The target is riboflavin kinase from a Hadesarchaea archaeon. The site is mostly helical, combining leucines such as L9, L77, L80 and L84 with charged residues such as E6, E13 and E81.

Target sequence: MSEDIELLLLLAEKGAAGSEVEVRLEDLAKELGCSRQTAHRRLVRLEKSGLIRRRLKGRRQLLEISERGRTSLQALLLRLEKTLRSTGSIRLTGTVTSGLGEGSYYMRIPHYMRQFEKVLGVRPYPGTLNVKLDRASEGKAAALREMPGTVVRGFKSETRTFGDVKVFLARLNGTETALIFPTRGHYRDVVEVISGRNLRRTLGLRDGDRVELEVIV

Starting binder, a 63-residue minibinder: DKEAAKREKKIIFLALKLLLRENFPSNSKAFDKFFKKLEKAYKTASNEGFMDEVRKIFEEAES

Structure prediction before any mutation:
Amino acid sequence: MSEDIELLLLLAEKGAAGSEVEVRLEDLAKELGCSRQTAHRRLVRLEKSGLIRRRLKGRRQLLEISERGRTSLQALLLRLEKTLRSTGSIRLTGTVTSGLGEGSYYMRIPHYMRQFEKVLGVRPYPGTLNVKLDRASEGKAAALREMPGTVVRGFKSETRTFGDVKVFLARLNGTETALIFPTRGHYRDVVEVISGRNLRRTLGLRDGDRVELEVIV
Amino acid sequence: DKEAAKREKKIIFLALKLLLRENFPSNSKAFDKFFKKLEKAYKTASNEGFMDEVRKIFEEAES
Repeated sequence: MSEDIELLLLLAEKGAAGSEVEVRLEDLAKELGCSRQTAHRRLVRLEKSGLIRRRLKGRRQLLEISERGRTSLQALLLRLEKTLRSTGSIRLTGTVTSGLGEGSYYMRIPHYMRQFEKVLGVRPYPGTLNVKLDRASEGKAAALREMPGTVVRGFKSETRTFGDVKVFLARLNGTETALIFPTRGHYRDVVEVISGRNLRRTLGLRDGDRVELEVIV
Repeated sequence: DKEAAKREKKIIFLALKLLLRENFPSNSKAFDKFFKKLEKAYKTASNEGFMDEVRKIFEEAES
């Protein structure tokens, strides 16, 4: 298990998180400080756990870290970053987009709005700012979805059930905001940001503008 | 027990290397300077003391 993390990190250092990499088992064994046979067993264990994809080409190993493997690494990196930062914050980057529409739904419902107001400390602007994440930030967001956060509770109406929403306080380009993750969040590369202000007007943001989101965890 | 601590130190160091690469542009002199401090701490700190040295390095960088 710690052996699995070590190997996964070594593969990431070689670029296996972004592309398929070619390694010699002998070289990997030397870096791990173990026998060639032991290095092979550890690779097979990672493959069986779904953390890497592995192919053989002659005497070479062709290795790529899977989506599950990338999520595991990002969770580790987020925990380490939190430990090292004085505020315990995580940085995401991306670009403003208008594409989804679904997030504004929560901002029309008084039950959610009352709870968002308690989390924000101010009356929320009735809308979301959508941010399409950079690839590196997608992994961090996936890990945040798995972490503890503030929960805004859903409810049952006469006609339907409304799900919980996980919330993290944040700053978007230095402005106080919150990042929301509905239980049925569907897009891995887009996140929704709420605020007491209209962020587009307040910050002069348009679709395609780059933003930085500092998430408090 | 000693082998587990040694592995944990290595894991932390490898993870720090990845974390720094994500936070600095390619060929950054700031990255090189920061990484050299971490590399020195990795070589000189005890297995159990390494994370404390890392925290000190990051605290100095934030001040």

The binder's first helix supplies most of the initial contacts, and its third helix reaches the target's L84. All structures and binding effects here are computed rather than measured, and may be mistaken.

Introducing E22→Q/R55→K/E59→Q into the binder increases its predicted affinity, and this variant becomes the incumbent. Q22, in the first helix, keeps the glutamate's hydrogen bond to target Q74. In the third helix, position 55 still only grazes the target and 59 makes no lasting contact. Shedding negative charge may suit this glutamate-rich site, but the contacts do not explain the gain.

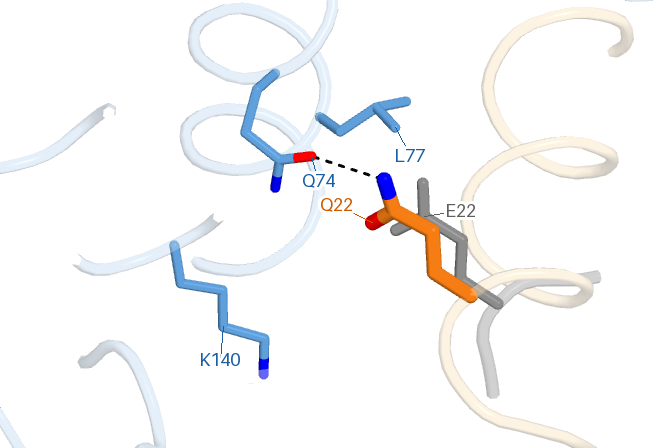
E22→Q near target Q74, L77 and K140, with the old side chain gray, the new one orange and target residues blue. In every panel, a dashed line is a polar contact in that particular model; some don't hold up in repeat predictions, and the text doesn't count them.

For R7→H/L19→G/M51→I, the computed verdict is weaker binding. In the first helix, H7 trades salt bridges with target E3 and E6 for a hydrogen bond to E6, while glycine gives up leucine's packing against target L77, L80 and E81. Position 51, in the third helix, shifts from target L84 to T83.

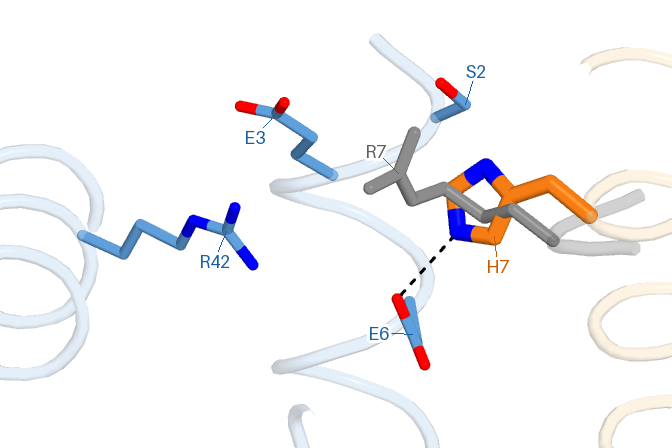
R7→H near target S2, E3, E6 and R42.

The P25→V/S26→D/F58→Y variant's predicted affinity rises above the incumbent's, and it takes over. Two previously idle loop positions now engage target R135, V25 by packing and D26 through a salt bridge. In the third helix, Y58 keeps phenylalanine's contact with target L84, adds E81 and R85, and hydrogen-bonds to E81. Either region could account for the gain.

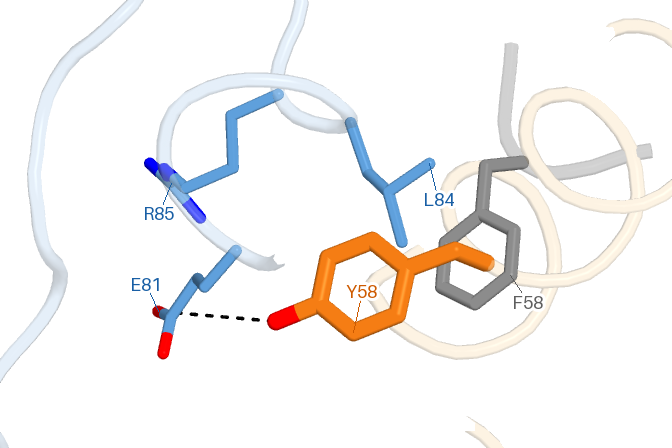
F58→Y near target E81, L84 and R85.

If the binder acquires K10→N/A15→Y/Y58→R, the modelled complex is much less stable. In the first helix, N10 exchanges a salt bridge with target E6 for a hydrogen bond and lets go of the E31 backbone. Bulky Y15 reaches the target's L77–L84 stretch, perhaps crowding binder L19, which loses contacts there. R58 pairs with target E81 but brings positive charge beside R85.

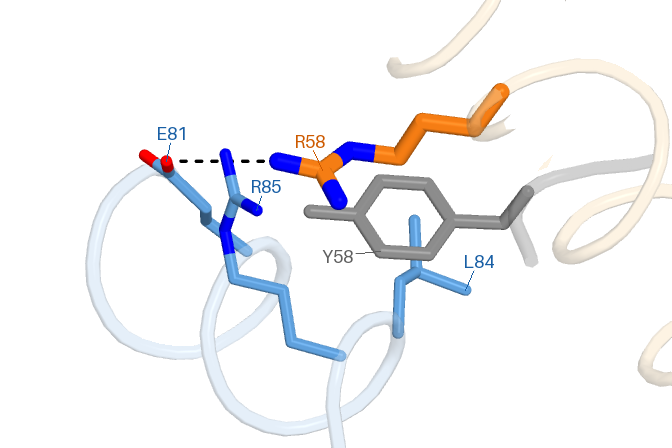
Y58→R near target E81, L84 and R85.

Introducing L14→I/D26→K lowers the predicted affinity. I14, in the first helix, keeps contact with target L9 and adds E13. The charge reversal at 26 removes the salt bridge to target R135, and binder V25 disengages too, suggesting that the loop needs charge complementarity.

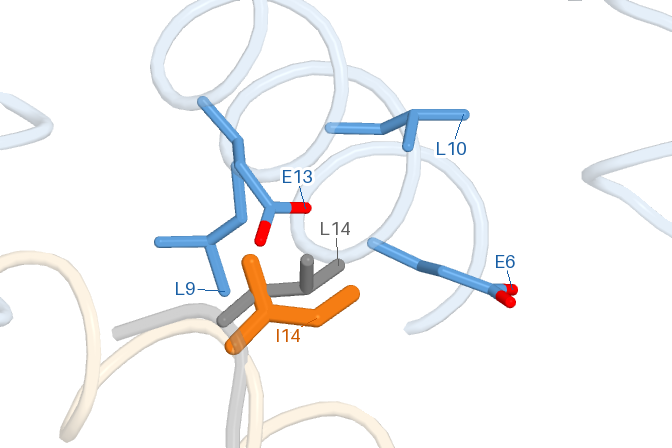
L14→I near target E6, L9, L10 and E13.

The computed verdict on K10→R/L14→V/L19→A is far weaker binding. R10 preserves lysine's polar contacts and V14 still meets target L9, but A19 no longer reaches target L77, L80 or E81. That lost hydrophobic packing is a likely cause, although the binder's loop also leaves target R135.

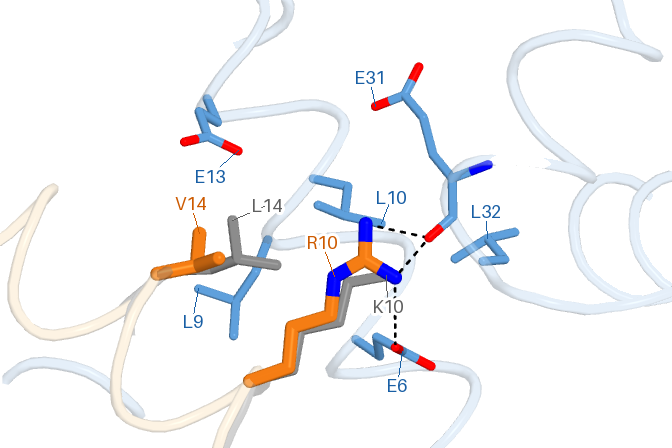
K10→R/L14→V near target E6, L9, L10, E13 and E31.

The K17→N/N23→Y/Q59→W variant's predicted affinity sinks below the incumbent's. In the first helix, neutral N17 reduces a salt bridge with target E13 to a hydrogen bond. Neither aromatic finds a steady partner, and the hydrogen bond that Q59 now makes to the target's L84 backbone disappears, as does the loop's hold on target R135.

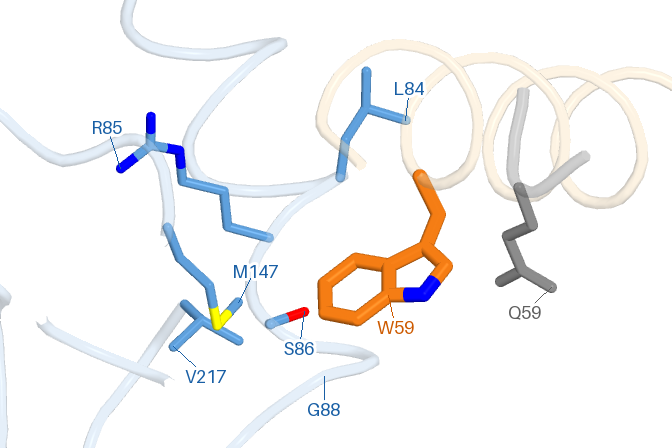
Q59→W near target L84, R85 and S86.

With K10→R/A15→L/N23→L, the modelled complex is about as stable as before, and the incumbent stays. R10 reproduces lysine's contacts. L15 extends alanine's packing on target L9 to L76 and L77, while L23 loses asparagine's faint contact with target A136 and K140. A gain and a loss may be cancelling.

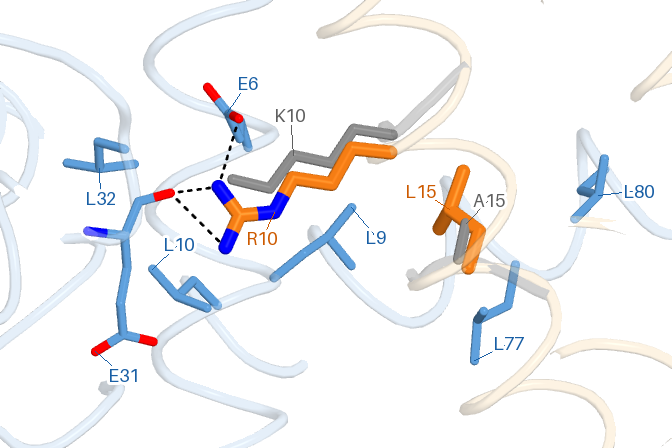
K10→R/A15→L near target E6, L9, E31 and L77.

Introducing L16→A/M51→Q/Y58→F decreases the predicted affinity. Positions 16 and 51 only brush the target's leucines, before and after. Lacking the hydroxyl, F58 cannot hydrogen-bond to target E81 and retains only L84. The binder's contacts with target R135 vanish too, so the hydroxyl need not be the whole explanation.

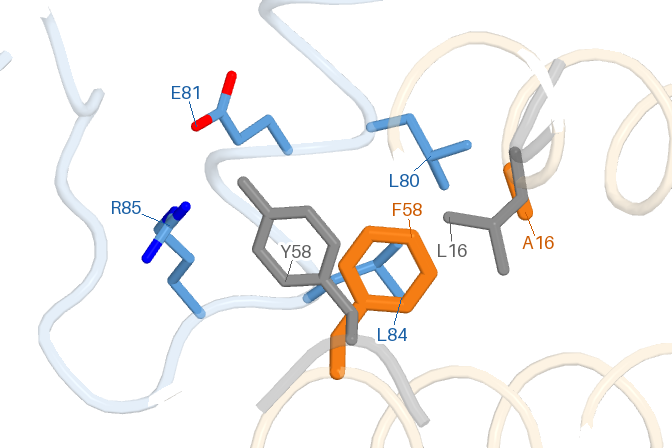
Y58→F/L16→A near target L80, E81, L84 and R85.

For I11→Y/M51→L/Q59→I, the computed verdict is essentially steady binding, and the incumbent remains. In the first helix, Y11 gives up packing on target S2, I5 and L9 but gains M1, including a backbone hydrogen bond that may compensate. L51 stays peripheral, and nonpolar I59 forfeits the bond to the target's L84 backbone.

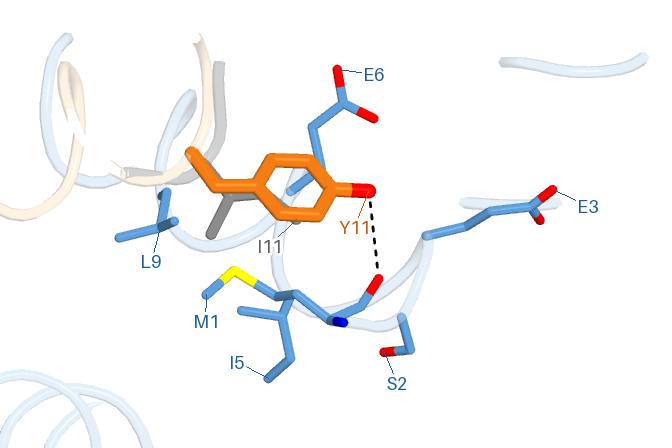
I11→Y near target M1, S2, I5, E6 and L9.

The I12→L/V25→A/N47→D variant's predicted affinity falls short of the incumbent's. L12, in the first helix, gains contact with target L80, and position 47, in the third, stays off the interface. The shorter A25 loses target R135, the clearest contact loss.

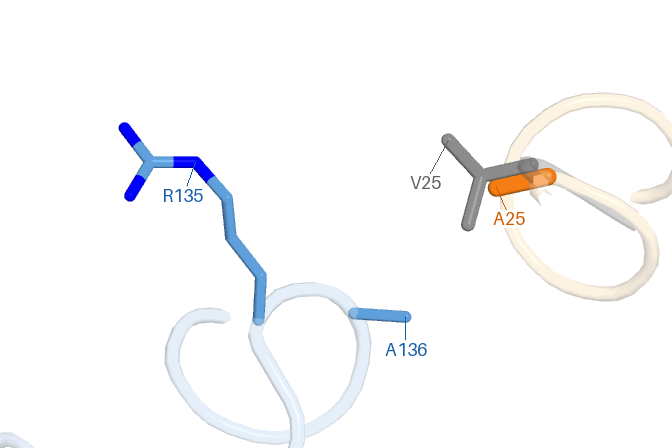
V25→A near target R135 and A136.

Should the binder acquire R7→H/A15→E/K55→E, the complex is predicted to be far less stable. No reliable binding arrangement emerges, so the new contacts are unknown. Plausibly, the variant suffers from removing an arginine that pairs with target glutamates and placing acids where the binder packed against target L9 and L84.

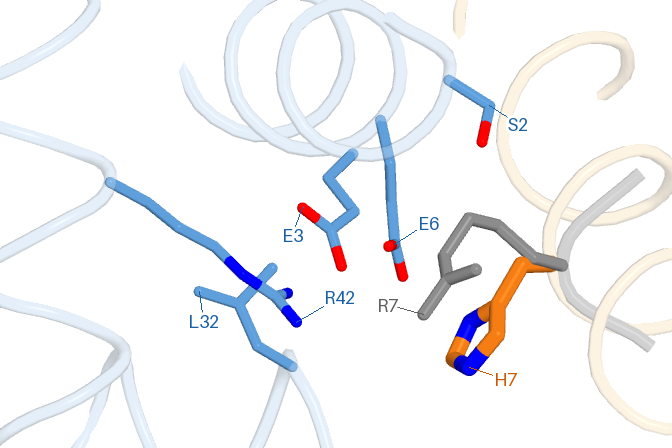
R7→H near target S2, E3, E6 and R42, with the variant overlaid on the earlier design's pose.

Introducing A15→L/V54→I raises the predicted affinity, giving a new incumbent. L15 again spans target L9, L76 and L77, apparently filling hydrophobic space that alanine leaves open. I54, in the third helix, meets target L84 as valine did, with a slightly larger side chain. Neither replacement is tested alone.

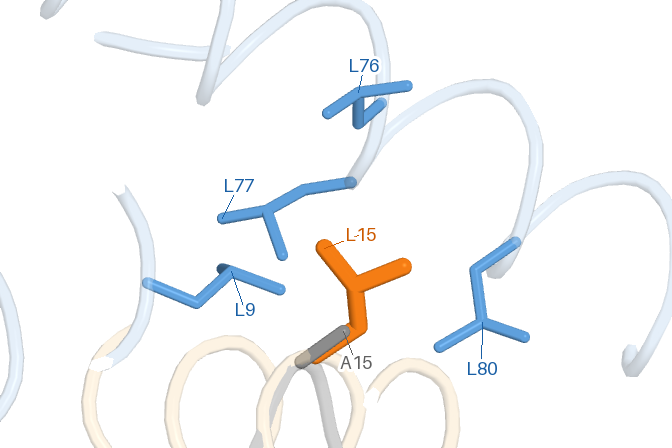
A15→L near target L9, L76, L77 and L80.

The computed verdict on Q22→E/N23→L/I54→V is much weaker binding. In the current incumbent, Q22 also packs on target A136 and N23 hydrogen-bonds to target K140. Both contacts go, although E22 keeps its bond to target Q74 and V54 still meets L84. Binder V25 detaches as well, hinting that the two amides help position the loop.

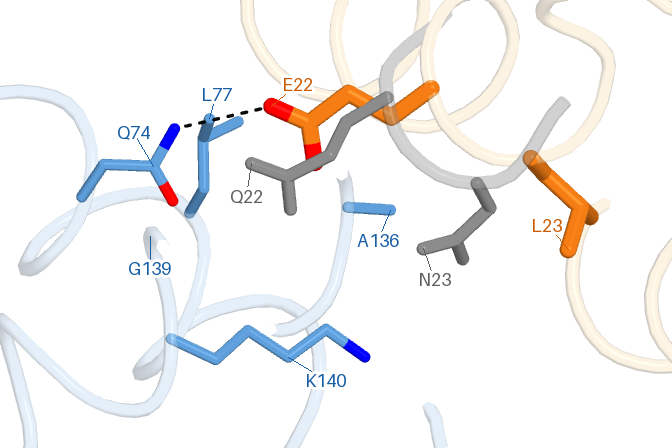
Q22→E/N23→L near target Q74, A136 and K140.

The Q22→I/N23→F/K55→V variant's predicted affinity drops far below the incumbent's. The nonpolar side chains at 22 and 23 cannot hydrogen-bond to target Q74 and K140, and binder L19 and V25 lose packing. V55 still touches target L84, so the end of the first helix is the likelier source of the loss.

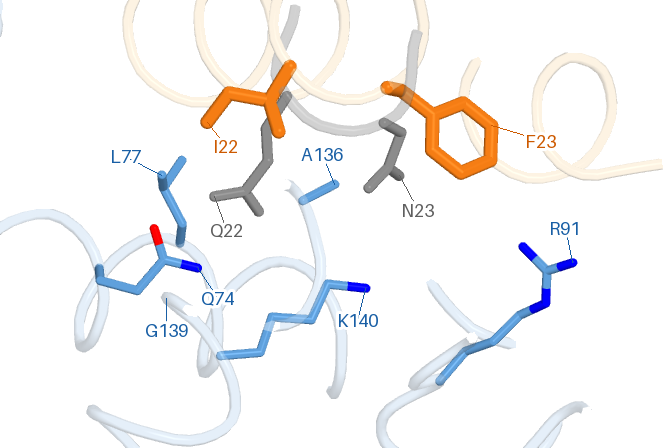
Q22→I/N23→F near target Q74, A136 and K140.

Given L16→M/V25→A/I54→V, the modelled complex is less stable. M16 remains marginal and V54 keeps target L84. Where valine covered target R135 and A136, A25 only skims R135. Binder L19 also loses packing, and N23 switches from target K140 to E81, so the effects extend beyond the replaced residues.

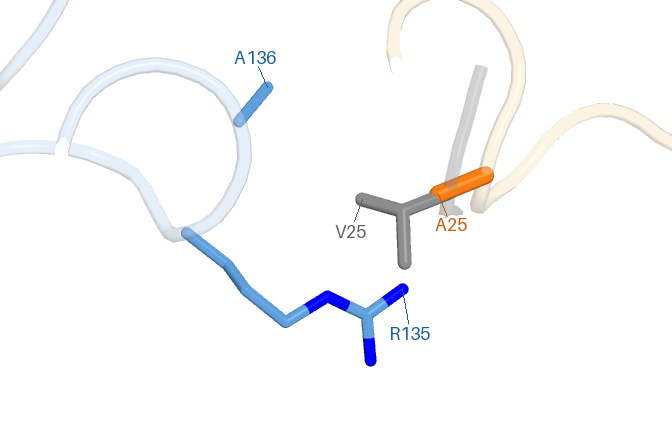
V25→A near target R135 and A136.

Introducing R7→Y/K17→R/N23→F reduces the predicted affinity. R17 preserves the salt bridge to target E13, but Y7 offers target E6 only a hydrogen bond in place of a charge pair, and F23 loses the bond to target K140.

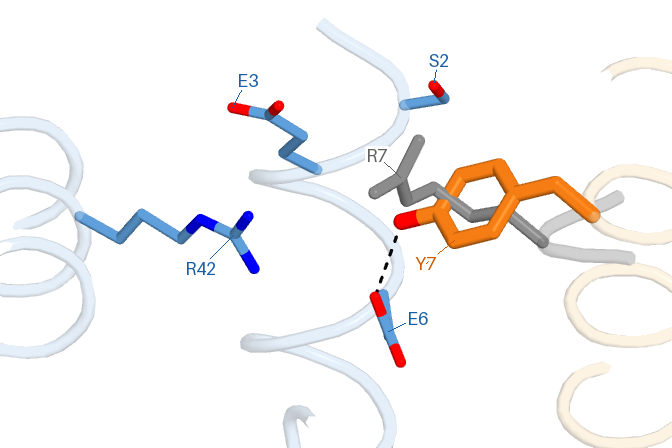
R7→Y near target S2, E3, E6 and R42.

The best design carries A15→L/E22→Q/P25→V/S26→D/V54→I/R55→K/F58→Y/E59→Q. It is predicted to bind far better than the starting binder, with a confidently modelled interface.

Final sequence: DKEAAKREKKIIFLLLKLLLRQNFVDNSKAFDKFFKKLEKAYKTASNEGFMDEIKKIYQEAES

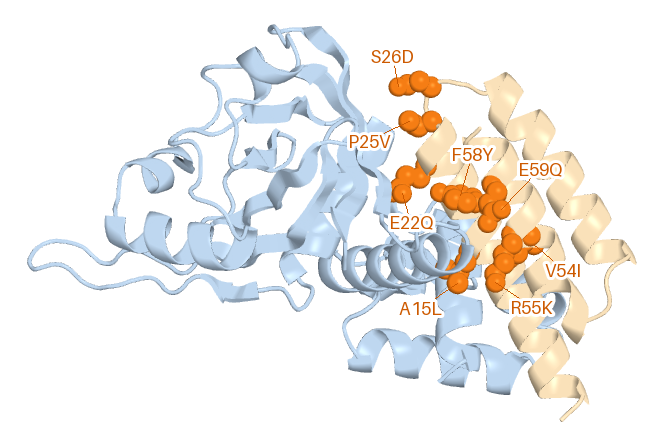
The final complex, with the target pale blue, the binder pale orange and side chains that differ from the start shown as orange spheres.

Because the replacements come in groups, preferences at single positions are inferences. The predictions favor a hydrophobic center, with binder leucines at 14, 15, 18 and 19 covering target L9, L76, L77 and L80, isoleucine or tyrosine at 11, and I54 and Y58 against target L84. Around it they favor positive side chains at binder 7, 10 and 17, facing target E6 and E13; amides at 22 and 23 for target Q74 and K140; and V25 and D26 against target R135. They disfavor shrinking binder 19 or 25, neutralizing 7, 10 or 17, putting positive charge at 26 or 58, placing an acid at 15, and swapping the amides at 22 and 23 for hydrophobic side chains.